Side-chain replacements in an antibody Fv against a Eubacteriales transcriptional regulator

A phenylalanine near the end of a helix forms an aromatic patch among the charged and polar side chains of the target, a transcriptional regulator from Eubacteriales, or possibly one domain of it. The binder is an antibody Fv. None of the designs has been made or assayed, so all structures and effects on binding are predictions.

Target sequence: MYLKRLRELREDHDLKQTDIAKLLGIHQPVYSRYERGYQNIPLEHLVKLADFYQVSLDYIFERTEEK

Starting design: VH: EVQLVESGGGLMRPGGSLKLSCAASGFTISDYQVSWVRQTPEKRLEWVAYISQDGSQKYYADTEKGRFTISRDNAKNTLYLQLSSLKIEDTAMYYCVRREKAKLFADYWGQGTSVTVSS VL: DIKMTQSPSSMYASLGERVTFTCKASQDVIKLVSWFQQRPGKSPKTLIYRADKLEDGVPSRFSGSGSGQDYSLTISSLEYEDMGVYFCLQGFSEIPTFGGGTKLELK

This is the structural model for those sequences.
């Protein structure tokens, strides 16, 4: 599943993929695959990113425009 | 104007319980992470607890494990902290703090409510 | 838990001096560091977020810098209203942690 808002949120906060990988405790190539949609991101990581960016899961899934 | 107003503090004996309130205005509390932070008499700042934006996750500092409960009432736009099994070390000014979305950190602090625990 | 170490615990400075506060994290916190000012009898106020970004309404004499484990806050020319305690905070871990603070006194 491609979640384009993950890249948008990261870039909007001036963060590198390596920064997010450190935040999640994973290697950067793994996070890169999540962000590009080549591998599904685990729910634990999604929840952590939603809390970190202070957005809903519905926003990340493009089910709302409200952050 | 964003405001956070804490209340419910007081003087308590060890082992007692107290419920702190934080009334939010100027924003919808369920759109943000809102936290409790305390400042000890020695002026040290400690993050106590927060609730995730969607309310599904609650986070507590290890030092408060099992004694405090964070909650919110969206209809009243209010955050709560239930303090139980109070210790002298829990004496502090308790602040309600909002984490600003674009800045990824807390930047709105209330005025605080004082909790004193003494025998 | 990530420990944030601030030293010294207090410092003295004269009006117009350049003052630098330091904060060391026990691990890399990827610039997720904020700085707060607490004037006597007041609640803390955010000065700097994400290591080097100035909060709206904060005077330009304040600046932040750092990366990895080492962070600093600088007042380019000290003014009387800058007296108080300065705290750093890391927002990298699930539970943020504060430094112990540095008290700034005139003279």
């Amino acid at each position: 599943m491609y979640l384009k808002r993950l890249r948008e949120l990261r870039e909007d906060h001036d963060l590198k993929q390596t920064d997010i990988a450190k935040l999640l405790g994973i290697h950067q190539p793994v996070y890169s695959r999540y962000e590009r949609g080549y591998q599904n991101i685990p729910l634990e990581h999604l929840v952590k990113l939603a809390d970190f960016y202070q957005v809903s899961l519905d926003y990340i899934f493009e089910r709302t425009e409200e952050k | 104007e964003v405001q956070l107003v804490e209340s419910g503090g007081g003087l308590m004996r060890p082992g007692g319980s107290l419920k702190l309130s934080c009334a939010a205005s100027g924003f919808t509390i369920s759109d943000y992470q809102v936290s409790w932070v305390r400042q000890t008499p020695e002026k040290r700042l400690e993050w106590v607890a927060y609730i995730s934006q969607d309310g599904s996750q609650k986070y507590y500092a290890d030092t408060e494990k099992g004694r405090f409960t964070i909650s919110r009432d969206n209809a009243k736009n209010t955050l709560y902290l239930q303090l139980s099994s109070l210790k002298i070390e829990d004496t502090a000014m308790y602040y309600c703090v909002r984490r600003e979305k674009a800045k990824l950190f807390a930047d709105y602090w209330g005025q605080g409510t004082s909790v004193t625990v003494s025998s | 838990d990530i420990k944030m170490t601030q030293s010294p615990s207090s410092m003295y400075a004269s009006l117009g001096e350049r003052v630098t506060f330091t904060c060391k994290a026990s691990q890399d916190v990827i610039k997720l560091v904020s700085w707060f000012q607490q004037r006597p009898g007041k609640s803390p106020k955010t000065l700097i977020y994400r290591a080097d970004k100035l909060e709206d309404g904060v005077p330009s004499r304040f600046s932040g810098s750092g990366s990895g484990q080492d962070y600093s806050l600088t007042i380019s020319s000290l003014e009387y209203e800058d007296m108080g305690v300065y705290f750093c905070l890391q927002g990298f871990s699930e539970i943020p942690t504060f430094g112990g603070g540095t008290k700034l006194e005139l003279k």

Numbering runs sequentially along each chain rather than following an antibody scheme. Binder residues are labelled heavy or light, and all others belong to the target.

In the starting model, heavy Leu104 and light Leu32 rest against that phenylalanine, Phe52. Light Ile30, Phe92 and Asp28 meet the helix carrying Asp19, Lys22 and Leu23, while the heavy chain makes hydrogen bonds around Asp51 and Gln54. Each mutant is compared with the baseline, the best design up to that point.

Heavy Q57Y, in CDR-H2, is predicted to be harmful. The glutamine only grazes Val47 and Asp51, and with tyrosine the complex cannot be modelled reliably. A rigid ring may fit this edge poorly, although no new contacts are available to show it.

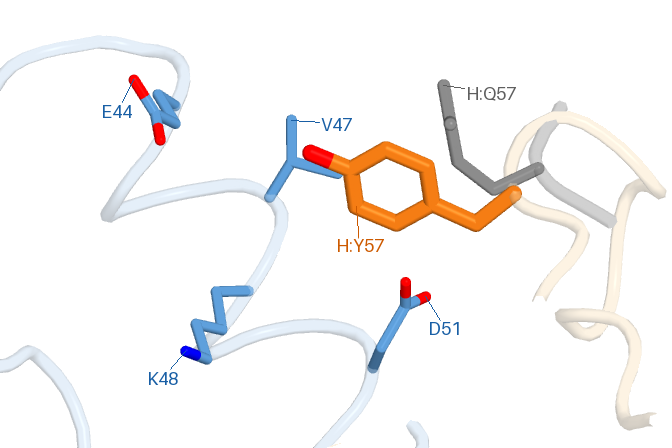
Heavy Q57Y near target Glu44, Val47, Lys48 and Asp51, with the old side chain gray, the new one orange and target residues blue. Throughout, dashed lines are the polar contacts of just the one model drawn; some don't hold up in repeat predictions, and the text doesn't count them.

Heavy S52Q, also in CDR-H2, leaves predicted affinity about the same. Serine scarcely reaches Asp51, whereas the longer glutamine forms a hydrogen bond with it, and heavy Gln53 gains one to the Gln54 backbone. Such bonds may do little more than replace bonds to water. The serine stays.

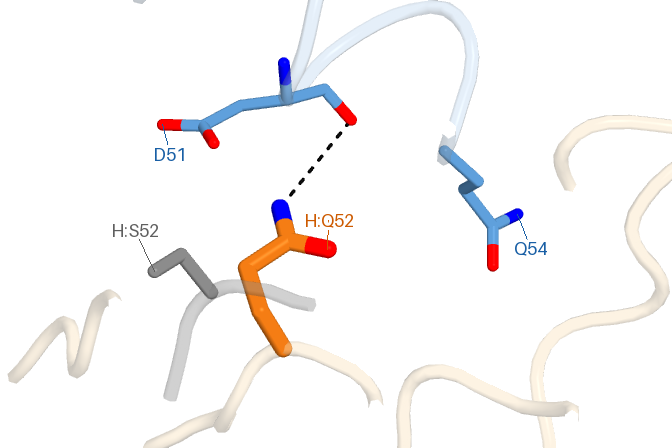
Heavy S52Q with target Asp51 and Gln54.

With light I30M, in CDR-L1, predicted affinity falls sharply. Isoleucine lies against Asp19 and Lys22, but the methionine mutant has no dependable placement on the target. Both side chains are hydrophobic, which suggests that the compact, branched shape of isoleucine matters.

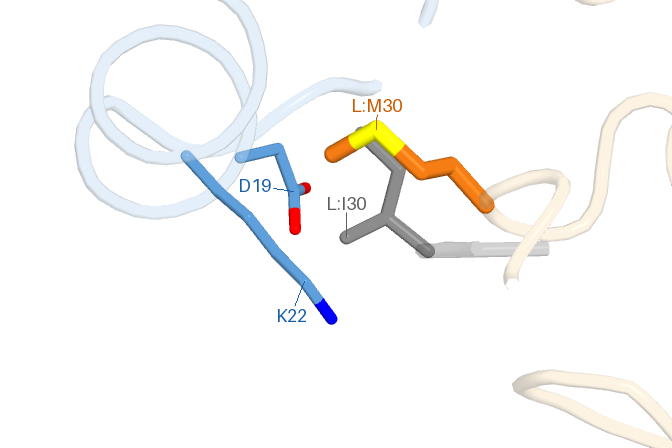
Light I30M with target Asp19 and Lys22.

Light E94Q, in CDR-L3, improves the modelled interface. The glutamate has no persistent target contact, while glutamine brushes Lys48 and Asp51. Elsewhere, heavy Phe105 comes to rest on Phe52, and heavy Lys101 stops packing against Gln54. Removing a negative charge near Asp51 may let the binder settle more closely. This mutant becomes the baseline.

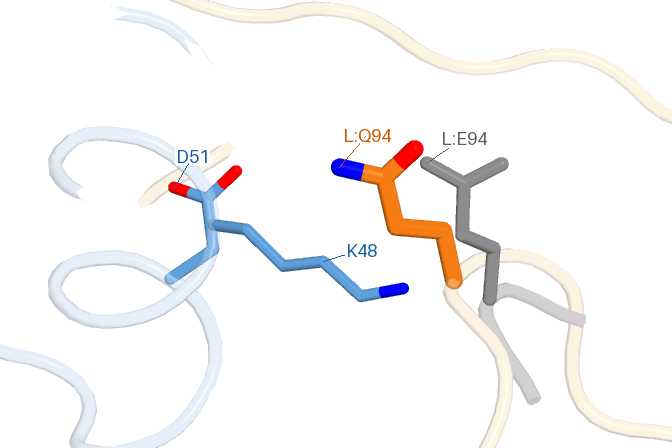
Light E94Q with target Lys48 and Asp51.

Light E55M, in CDR-L2, is expected to reduce affinity. Neither side chain engages the target consistently, so the effect appears indirect. Heavy Gln57 leaves Val47, and hydrogen bonds from heavy Glu100 to Gln54 and heavy Lys101 to Lys67 disappear, although heavy Gln53 gains one to the Gln54 backbone. The glutamate may help position the neighbouring CDR-H3.

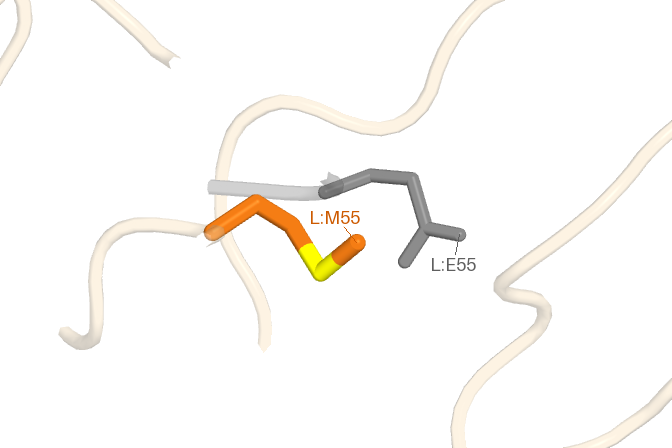
Light E55M, with no target residue near enough to be drawn.

The modelled interface deteriorates with light S93G, in CDR-L3. The serine makes no lasting target contact, yet with glycine the binding geometry becomes uncertain. Glycine allows more backbone freedom and could loosen the loop that presents light Phe92.

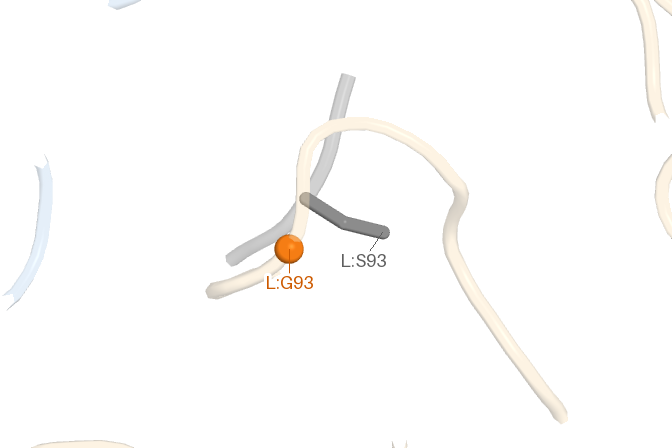
Light S93G, shown without target residues because none is close.

Heavy D107F, at the base of CDR-H3, is expected to enhance affinity greatly. Neither aspartate nor phenylalanine is in steady contact with the target, and the only change noted is the loss of the hydrogen bond from heavy Lys101 to the Lys67 backbone. The contacts do not explain the gain, though altered packing beneath the loop is one possibility. The replacement joins light E94Q in the baseline.

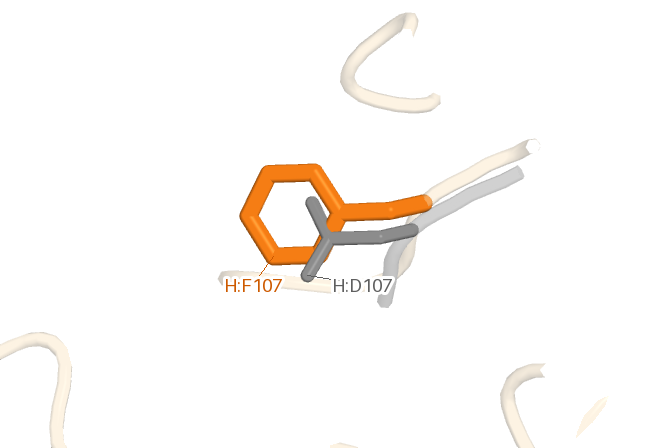
Heavy D107F, with no target residue within drawing range.

Heavy S52Q, repeated on this baseline, is again predicted to be harmless but of no clear benefit. Glutamine both hydrogen-bonds to Asp51 and lies against it, where serine makes only glancing contact. Added contact with this aspartate is apparently not enough, and serine is retained.

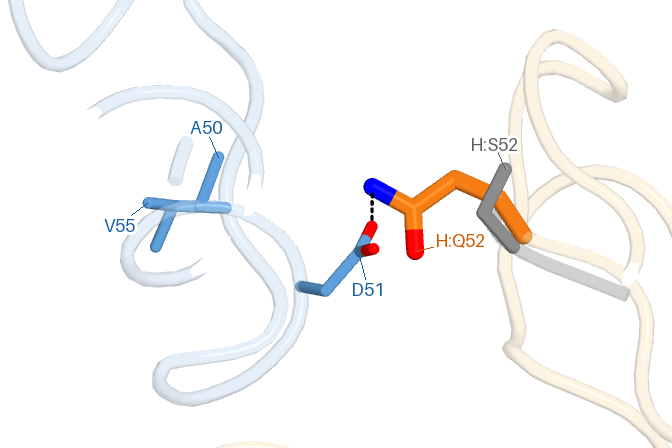
Heavy S52Q with target Ala50, Asp51 and Val55.

Light L32R, in CDR-L1, is predicted to be very harmful. Leucine sits against the Phe52 ring, and arginine leaves the complex without a reliable arrangement. A long, charged side chain is probably costly to bury in this nonpolar contact.

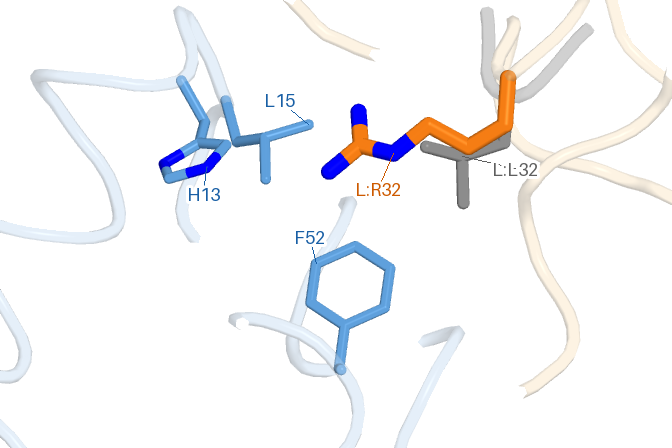
Light L32R with target His13, Leu15 and Phe52.

Predicted affinity falls with heavy L104I, in CDR-H3. Isoleucine keeps the leucine's contacts with His13 and Phe52 and also reaches Tyr53. However, hydrogen bonds from heavy Arg99 to the Asp51 backbone and from the heavy Glu100 backbone to Gln54 are lost, as is the contact of heavy Gln57 with Val47. Moving the branch closer to the backbone may shift the loop at its neighbours' expense.

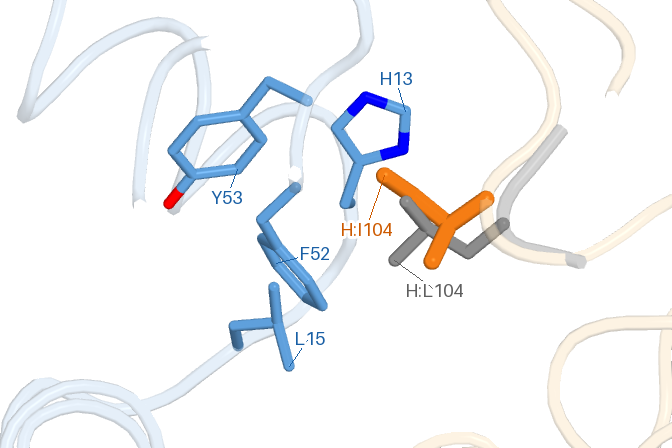
Heavy L104I with target His13, Leu15, Phe52 and Tyr53.

Heavy Y59R, in CDR-H2, makes little difference to the modelled interface. The tyrosine's hydrogen bond to Asp51 becomes a salt bridge. The cost of stripping water from the charges may offset their attraction, and the baseline keeps tyrosine.

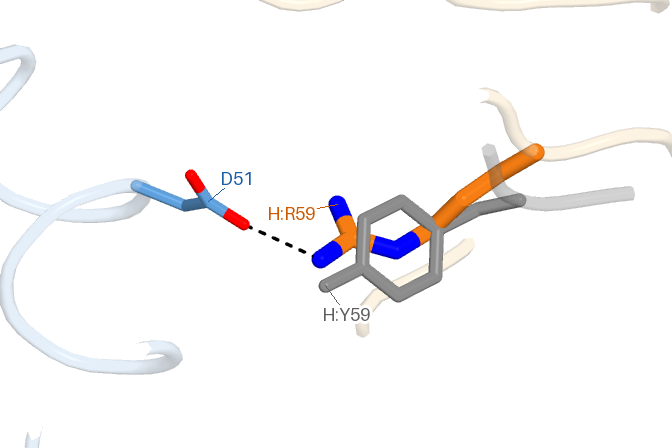
Heavy Y59R with target Asp51.

With heavy L104Y, the modelled interface deteriorates markedly. Tyrosine still lies against His13 and Phe52, as leucine does, but heavy Phe105 loses its contact with Phe52. The larger ring may crowd a space that the adjacent CDR-H3 side chains must share.

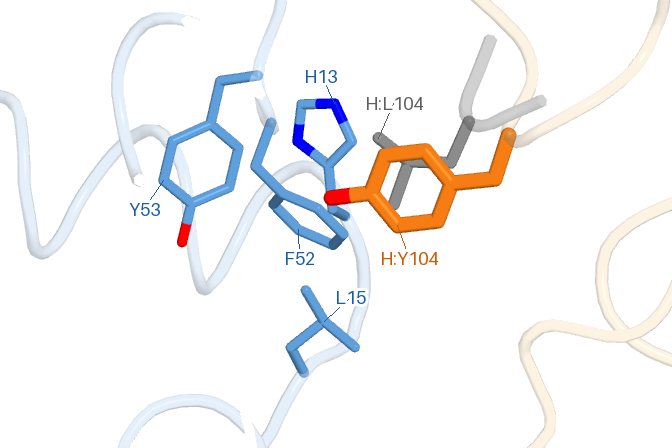
Heavy L104Y with target His13, Leu15, Phe52 and Tyr53.

Light L32N is expected to reduce affinity substantially. Asparagine is close to leucine in size and still touches Phe52, but it offers a polar amide to the ring. Together with the arginine mutant, this suggests that the position needs a hydrophobic surface and that contact alone is insufficient.

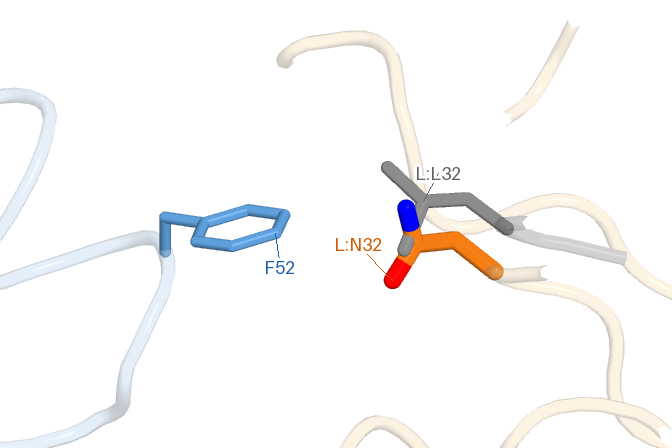
Light L32N with target Phe52.

Heavy L104V lowers predicted affinity. The shorter valine keeps His13 but no longer reaches Phe52. Heavy Phe105 also leaves that ring, heavy Arg99 loses its hydrogen bond to the Asp51 backbone, and heavy Asp31 approaches the like-charged Glu66. Since isoleucine and tyrosine also do worse, both the reach and the shape of leucine appear to matter.

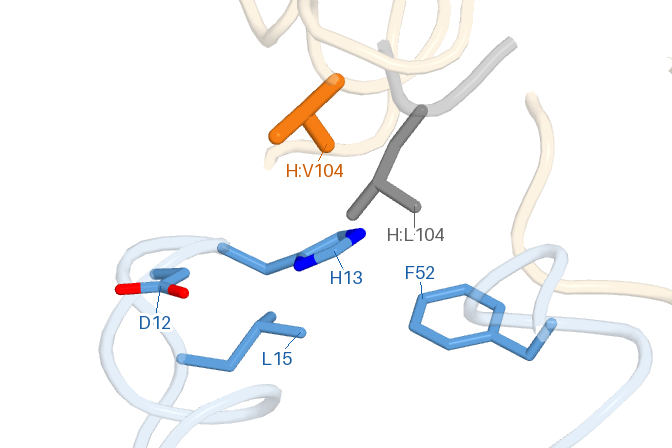
Heavy L104V with target Asp12, His13, Leu15 and Phe52.

With light F92D, in CDR-L3, predicted affinity drops steeply. Phenylalanine covers Lys22 and Leu23, whereas the aspartate mutant cannot be placed with confidence. Although aspartate could in principle pair with the lysine, the ring probably contributes by shielding Leu23 and the lysine's hydrocarbon stem, which a small carboxylate cannot do.

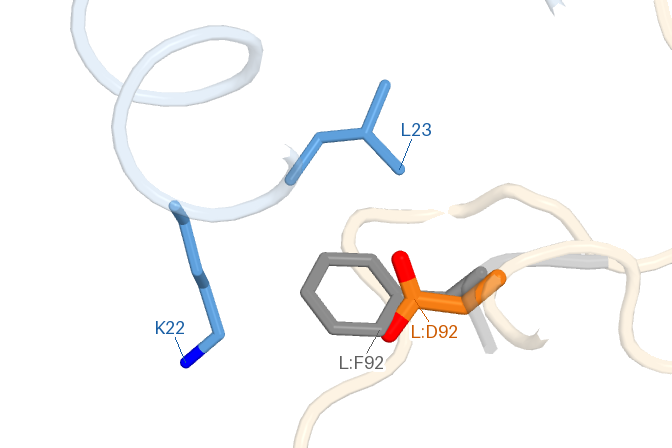
Light F92D with target Lys22 and Leu23.

The best design overall is light E94Q/heavy D107F. Its predicted binding is far better than that of the starting design, and its modelled interface is of moderate confidence.

Final design: VH: EVQLVESGGGLMRPGGSLKLSCAASGFTISDYQVSWVRQTPEKRLEWVAYISQDGSQKYYADTEKGRFTISRDNAKNTLYLQLSSLKIEDTAMYYCVRREKAKLFAFYWGQGTSVTVSS VL: DIKMTQSPSSMYASLGERVTFTCKASQDVIKLVSWFQQRPGKSPKTLIYRADKLEDGVPSRFSGSGSGQDYSLTISSLEYEDMGVYFCLQGFSQIPTFGGGTKLELK

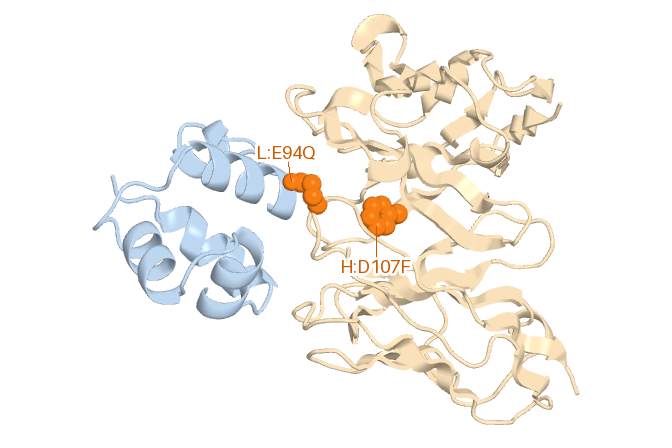
The final complex, with the target pale blue, the binder pale orange and the side chains that differ from the start as orange spheres.

The predictions favor a binder that surrounds Phe52 with well-fitted hydrophobic side chains: leucine at light 32 and heavy 104, accompanied by heavy Phe105. On the helix bearing Asp19, Lys22 and Leu23, they favor branched isoleucine at light 30 and an aromatic ring at light 92. Polar contacts complete the final model, though most are not probed by replacement. Light Asp28 pairs with Lys22, light Lys53 pairs with Asp14, and heavy Arg99 and Glu100 form hydrogen bonds along the stretch from Asp51 to Gln54. Heavy 59 can meet Asp51 with either tyrosine or arginine, and a further hydrogen bond from heavy 52 adds no clear advantage.

Outside the main contacts, the predictions favor glutamine at light 94 and phenylalanine at heavy 107 over the original acidic residues, but light Glu55 is better kept than changed to methionine. They disfavor polar or charged side chains at light 32, aspartate at light 92, and larger, smaller or differently branched substitutes for heavy Leu104. Methionine at light 30, glycine at light 93 and tyrosine at heavy 57 are also predicted to weaken binding.